# Editing a nanobody against a phage protein

How can one binder satisfy both charged and greasy side chains? On this phage protein from Enterobacteriaceae, aspartates lie beside a hydrophobic, largely helical patch. The acids need polar partners, while the patch needs shapes that fit.

Target: MNKLLSLELQKDILDALLVFHPHRMTADQYFDCFGDCDEFQMLANVDALIGQGLIDDTAIHVCDGEKFISLGS

Starting nanobody: QVQLVESGGGLVQPRGSLRLSCAASGFLSDFYFLSWYRQAPGKEREMVSTITSSGRVKNYSDSVKGRFTISRDNAKNTVYLHMNSLKPEDTAVYYCNARNVYTEPWGQGTQVTVSS

Backbone model:
């Protein structure tokens, strides 16, 4: 049982792509919308959407061994 | 058919506050988001703020960020725009709009006038 996955959060992530289209969310915008979410929960749900082909795999970047979320279309 | 009706506009002094309401007749859940736009005389209509159906995702134009707050009450099928620290340049007709794949209904607009 994966307690990190949330269909509601996945819908919010997809809606964010529509709201900010055609721009990538800035760090401030991401924090304002999702800053109250656990970062591991965000990573799990973004990864699930990537695996479903619903968002591009560029939504997760690896820099110096750390994963970062960058939402945009 | 979803109809949107704005209310709450009026005349207010600089640094004053107003709350605009956008009441919907029908299911707002069929829409990705609802937005406030404004249009001043001689200018193009511009986005002011957007809120998603869940209320989690909100966006603000740079000109209003920190002064305006968007919120929604799903039980009343209504979206609000709380406007604080109003300036003369905020004078415009304010429109609400909703959007999904097929349709983009607009309200009729409500006038906000900020004068000294």
């Amino acid at each position: 049982m994966n307690k990190l996955l949330s269909l509601e959060l996945q819908k919010d992530i997809l809606d964010a792509l529509l709201v900010f289209h055609p721009h990538r969310m800035t760090a401030d915008q991401y924090f304002d919308c999702f800053g109250d979410c656990d970062e591991f929960q965000m990573l799990a749900n973004v990864d699930a959407l990537i695996g479903q082909g619903l968002i591009d795999d560029t939504a997760i970047h690896v820099c110096d061994g750390e994963k970062f979320i960058s939402l945009g279309s | 058919q979803v109809q949107l009706v704005e209310s709450g506009g009026g005349l207010v002094q600089p640094r004053g506050s107003l709350r605009l309401s956008c009441a919907a007749s029908g299911f707002l859940s069929d829409f990705y988001f609802l937005s406030w736009y404004r249009q001043a005389p001689g200018k193009e209509r511009e986005m002011v703020s957007t809120i998603t159906s869940s209320g989690r995702v909100k966006n603000y134009s740079d000109s209003v960020k920190g002064r305006f707050t968007i919120s929604r009450d799903n039980a009343k099928n209504t979206v609000y725009l709380h406007m604080n620290s109003l300036k003369p340049e905020d004078t415009a007709v304010y429109y609400c709009n909703a959007r999904n794949v097929y349709t983009e209904p607009w309200g009729q607009g409500t006038q906000v006038t900020v004068s000294s």

Numbering is sequential along each chain, without an antibody numbering scheme. All structures and binding effects here are computed estimates that only experiments could confirm.

Initially, the binder's CDR2 loop supplies most contacts, reaching target D12, D15, D36 and the patch around V19, while CDR1 touches L18 and V19. Each step edits the parent sequence, the best binder so far, and is compared with it.

## Step 1: Y32L and T52S

What happens with smaller side chains in CDR1 and CDR2?

Prediction: The pair binds better and becomes the parent sequence. Y32 rests against target L18, whereas leucine only grazes D15 and L18. Serine keeps threonine's contact with target D15, and binder V57 trades C33 for F20. Less bulk may ease the fit, though neither edit can be credited alone.

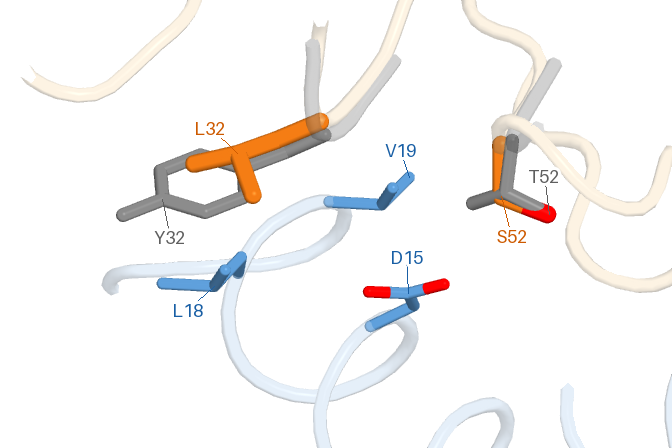
T52S and Y32L near target D15, L18 and V19, with old side chains gray, new ones orange and target residues blue. In every panel, a dashed line is a polar contact in that particular model; some don't hold up in repeat predictions, and the text doesn't count them.

## Step 2: L32F and V57K

How does an aromatic ring in CDR1 fare alongside a lysine in CDR2?

Prediction: Affinity is far lower, and no reliable pose emerges. V57 sits against target A16, V19 and F20, a nonpolar surface that plausibly suits a charge poorly.

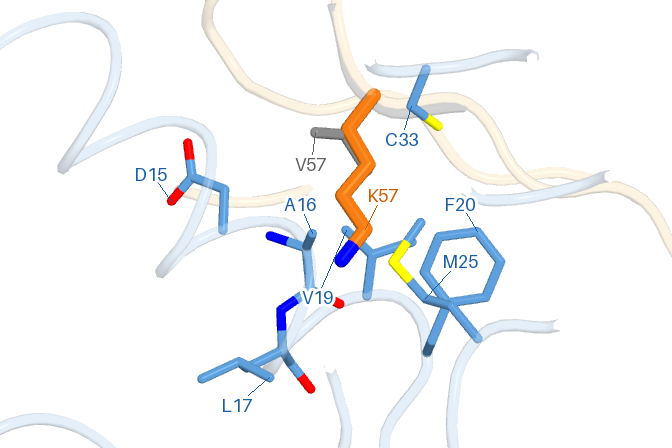
V57K laid onto the parent's pose, near target A16, V19 and F20.

## Step 3: T50I and V57W

What if both replacements are hydrophobic?

Prediction: This variant binds much worse. Its placement is uncertain, but both original residues touch target V19, so the larger side chains may crowd it.

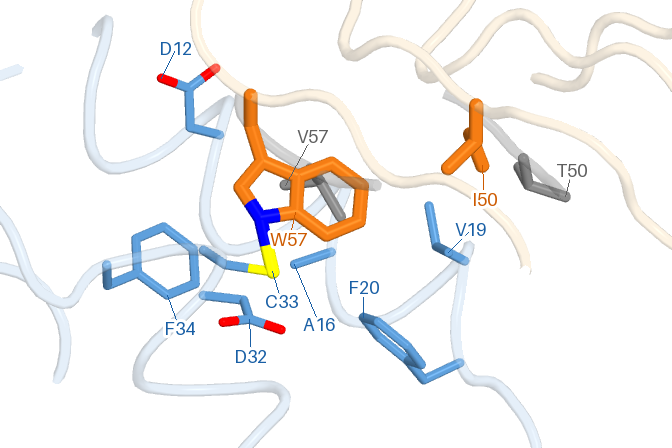
V57W and T50I with target A16, V19, F20 and C33.

## Step 4: L32I and R56D

What follows from a leucine isomer plus a charge reversal?

Prediction: The combination is very harmful, leaving no dependable pose. R56 forms salt bridges with target D12 and D36, hydrogen-bonds to the C33 backbone and lies against F34. Aspartate would likely repel those acids.

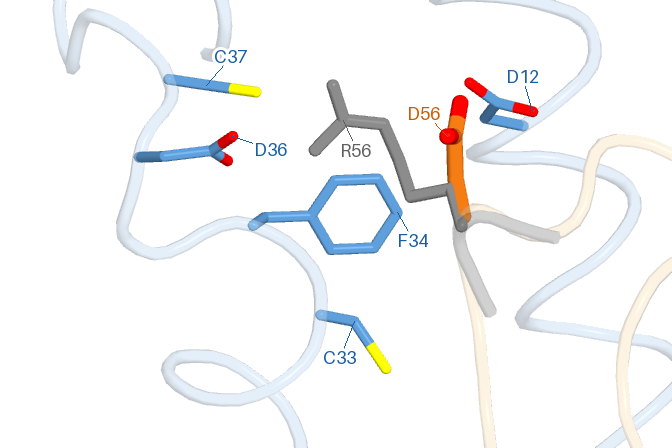
R56D laid onto the parent's pose, near target D12, C33, F34 and D36.

## Step 5: L32F and S52E

How about phenylalanine at 32 with glutamate at 52?

Prediction: Binding is far weaker, with no credible placement. S52 touches target D15, so glutamate could bring like charges together. L32F, shared with step 2, may also contribute.

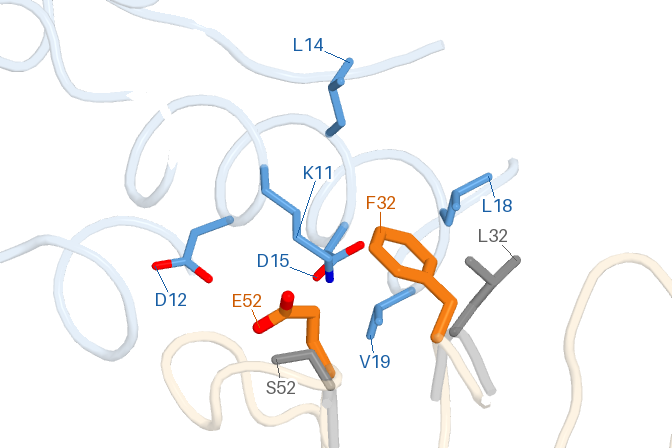
L32F and S52E laid onto the parent's pose, near target D15 and L18.

## Step 6: T50I and S54K

What do isoleucine and lysine do at these CDR2 positions?

Prediction: Affinity drops sharply, and the pose is unresolved. S54 hydrogen-bonds to target D12. Lysine could complement that acid, but may be too long or too near target K11. T50I again clouds the attribution.

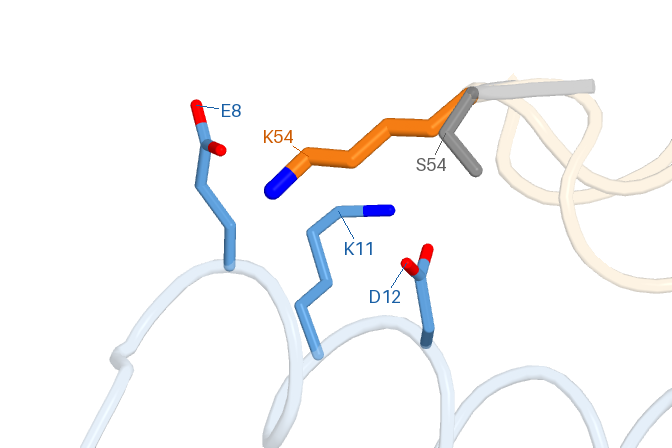
S54K laid onto the parent's pose, near target E8, K11 and D12.

## Step 7: F31D and F33I

What comes of replacing two CDR1 phenylalanines?

Prediction: The edits are helpful together, and both carry forward. F31 has no steady contact, while aspartate brushes target K11. F33 touches target V19, while isoleucine reaches both L18 and V19, suggesting a better aliphatic fit. Binder S53 switches its hydrogen bond from K11 to D15, and V57 adds target C33 and F34.

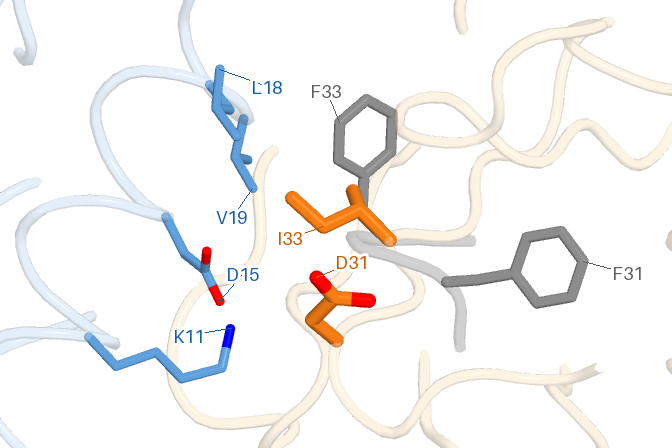
F33I and F31D with target K11, D15, L18 and V19.

## Step 8: S53A and R99A

How does the binder respond to alanines in CDR2 and CDR3?

Prediction: It binds better, giving a new parent sequence. Position 53 still hydrogen-bonds to target D15, now through its backbone, so the hydroxyl appears dispensable. A99 gives up arginine's bond to the target L18 backbone. Binder I33 loses V19, but N59 gains a bond to that target residue's backbone, which may help compensate.

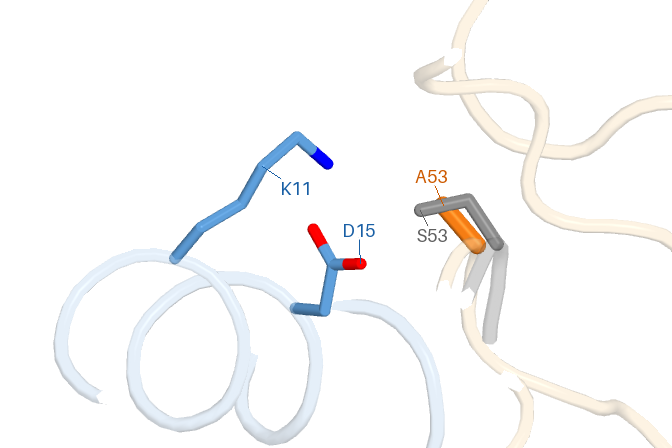
S53A beside target K11 and D15.

## Step 9: D31Y and I33P

What about tyrosine and proline in CDR1?

Prediction: Affinity is lower. Y31 makes a backbone hydrogen bond to target K11, P33 keeps isoleucine's contacts with D15 and L18, and binder N100 gains a bond to the L18 backbone. These contacts do not explain the decline, although proline might strain the loop.

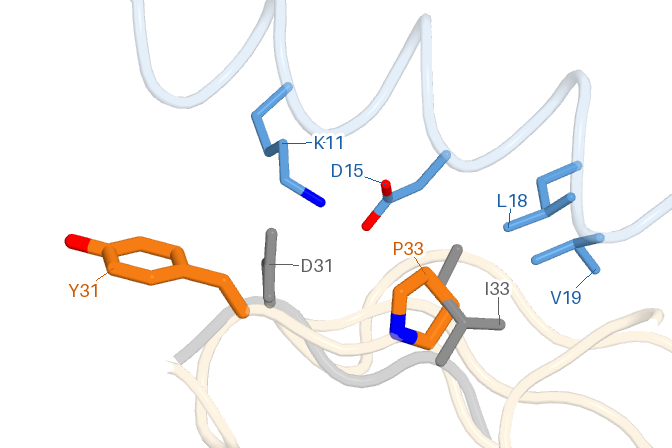
I33P and D31Y with target K11, D15, L18 and V19.

## Step 10: S52H and A53N

What happens when two small CDR2 neighbors grow?

Prediction: The variant binds far worse and adopts a different pose. H52 leaves target D15 for C33 and F34, bonding to the C33 backbone. N53 has no steady contact, so the bond to D15 disappears. The original arrangement may lack room for them.

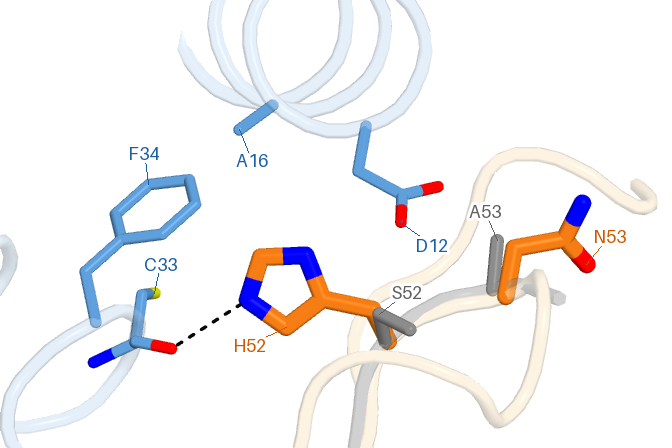
S52H and A53N with target D12, A16, C33 and F34, the old binder laid onto the new pose.

## Step 11: S52A and R56K

How do two conservative edits fare?

Prediction: Together they are very harmful. A52 still touches target D15, but K56 only skims its surroundings, without either salt bridge. Binder A53 loses its D15 bond, and V57 loses F20 and C33. Lysine's single amine probably cannot replace arginine's broad guanidinium group.

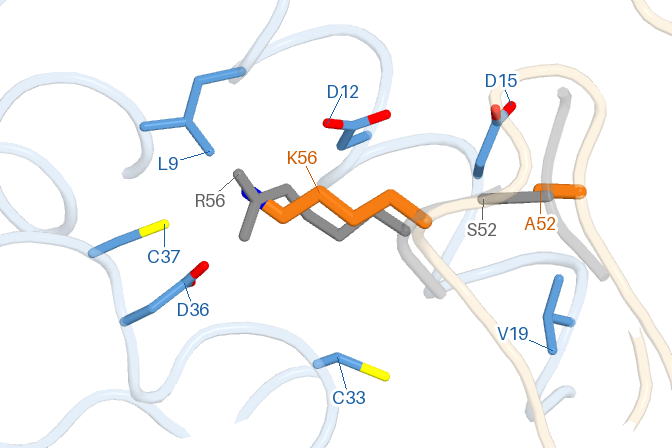
R56K and S52A with target D12, D15, C33 and D36.

## Step 12: R56K and V57Y

What if that lysine has tyrosine next door?

Prediction: Affinity is much lower. K56 retains only the salt bridge to target D12. Y57 reaches D12 and D15 but abandons V19 and F20. Binder S52 and S54 gain bonds to D15, while the bonds from S54 to D12 and N59 to V19 vanish. The loop appears to slip off part of the hydrophobic patch.

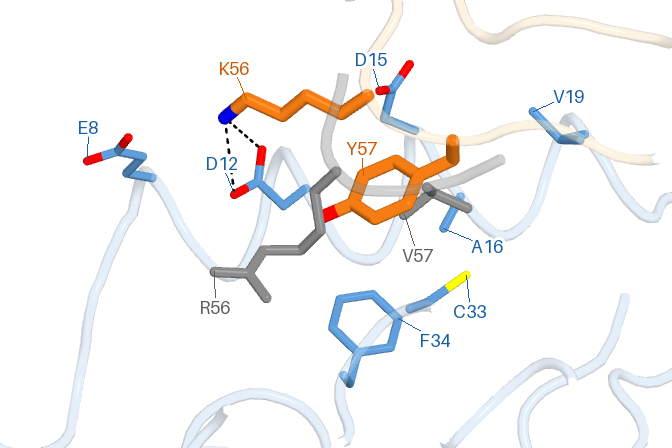
V57Y and R56K with target D12, D15, A16, V19 and F34.

## Step 13: I51A and K58V

What does shortening these two CDR2 residues do?

Prediction: The design binds much worse. Both positions only graze the target, before and after. Elsewhere, binder D30 gains target K11 and I33 trades D15 for V19, while A53 loses its D15 bond and V57 loses C33. The edited residues may support the loop's shape.

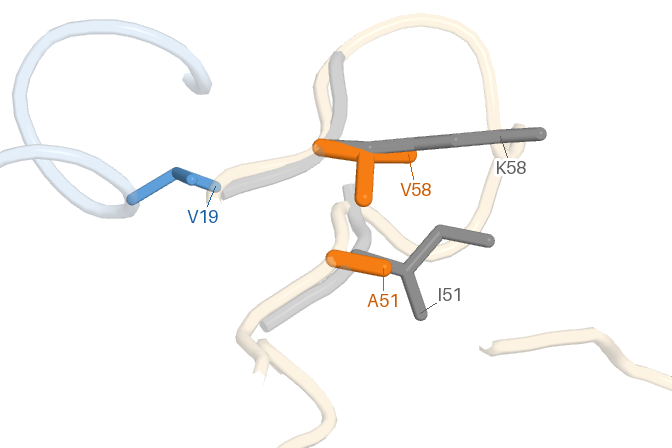
K58V and I51A near target V19.

## Step 14: T50A and R56F

How do alanine and an uncharged ring perform?

Prediction: Binding weakens greatly. A50 hardly reaches target V19. F56 still lies against D12 and F34 but cannot make arginine's salt bridges or hydrogen bond. Binder I33 regains V19, while A53 loses its D15 bond and V57 loses C33 and F34. Packing alone seems insufficient at 56.

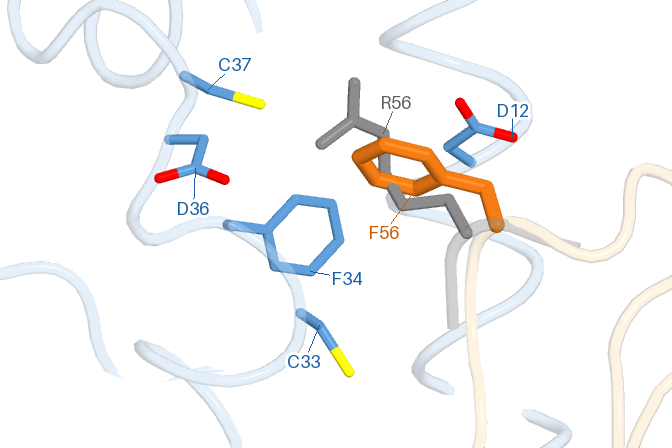
R56F with target D12, C33, F34 and D36.

## Step 15: T50M and K58M

What is the effect of two flexible methionines?

Prediction: Affinity falls steeply. M50 still touches target V19, and position 58 remains peripheral. Yet the unedited R56 loses its links to target C33, F34 and D36, suggesting that the damage is indirect.

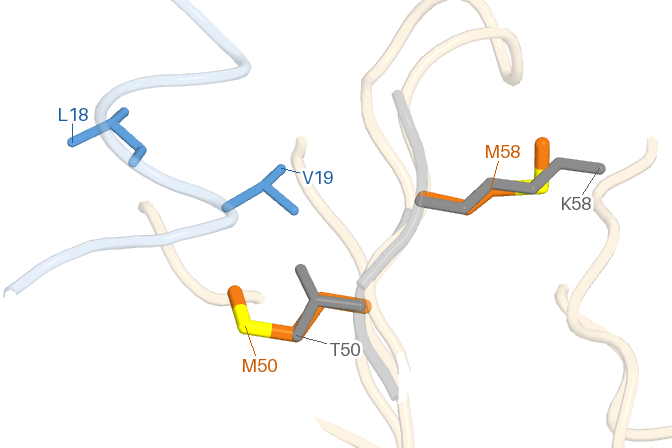
K58M and T50M near target L18 and V19.

## Step 16: I33F and R56A

What if phenylalanine returns to 33 while 56 becomes alanine?

Prediction: The pair is strongly harmful, and no trustworthy pose remains. Alanine cannot reach target D12 and D36 as arginine does. Earlier parents bind in a defined pose with F33, so R56A is the likelier cause.

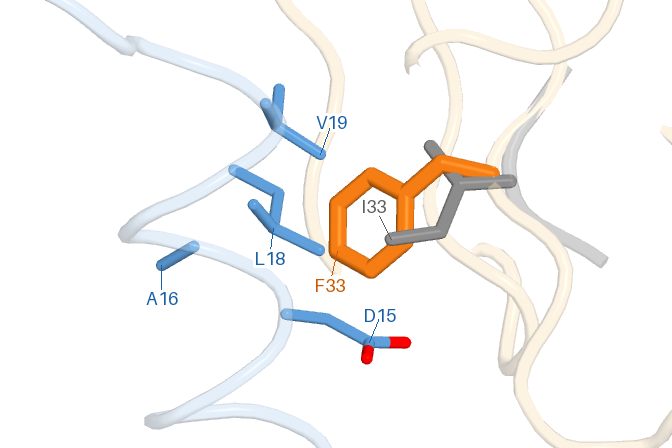
I33F laid onto the parent's pose, near target D15, L18 and V19.

## Step 17: S52M and N100F

How do larger hydrophobic residues fare in CDR2 and CDR3?

Prediction: The variant binds far worse, without a settled pose. Methionine may crowd target D15, which S52 touches. N100 only brushes target L18, and phenylalanine's role is unclear.

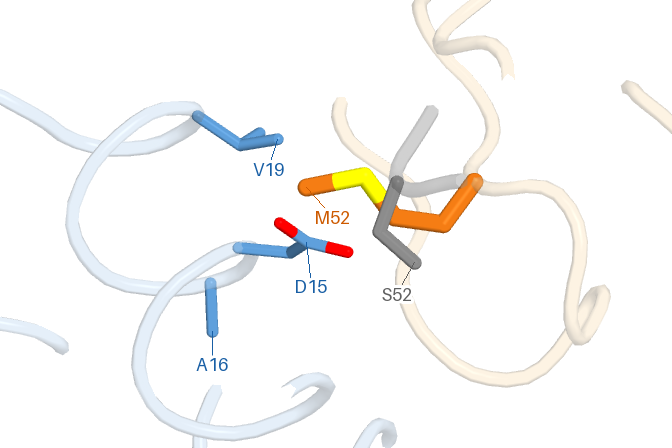
S52M with target D15, A16 and V19.

## What this target wants

The best design comes from step 8 and carries F31D, Y32L, F33I, T52S, S53A and R99A. It is predicted to bind far better than the start, with a confidently modelled interface.

Final nanobody: QVQLVESGGGLVQPRGSLRLSCAASGFLSDDLILSWYRQAPGKEREMVSTISASGRVKNYSDSVKGRFTISRDNAKNTVYLHMNSLKPEDTAVYYCNAANVYTEPWGQGTQVTVSS

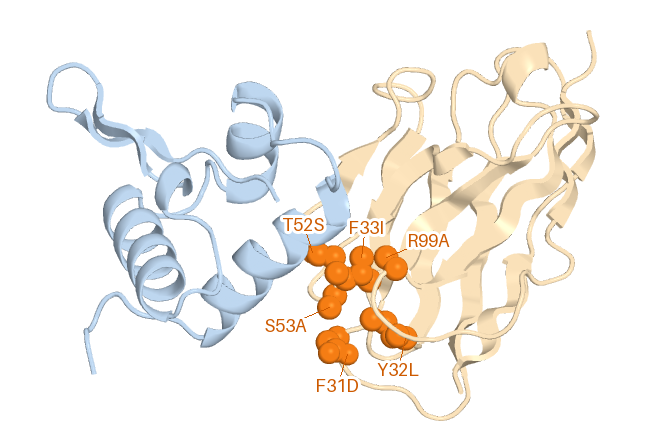
The final complex, with target pale blue, binder pale orange and side chains that differ from the start as orange spheres.

The predictions favor an interface carried by CDR2. Arginine at binder position 56 bridges target D12 and D36, and compact, hydrophobic V57 fits against A16, V19, F20, C33 and F34. Small S52, A53 and S54 suit the surface around target D12 and D15. Binder T50 touches V19, N59 bonds to its backbone and rests on F20, and aliphatic I33 in CDR1 covers target D15 and L18.

The predictions disfavor replacing R56, even with lysine, putting bulk or charge at 57, enlarging 52 to 54, and altering T50 or the seemingly peripheral I51 and K58. Because every step pairs two edits, these preferences remain inferences about individual positions.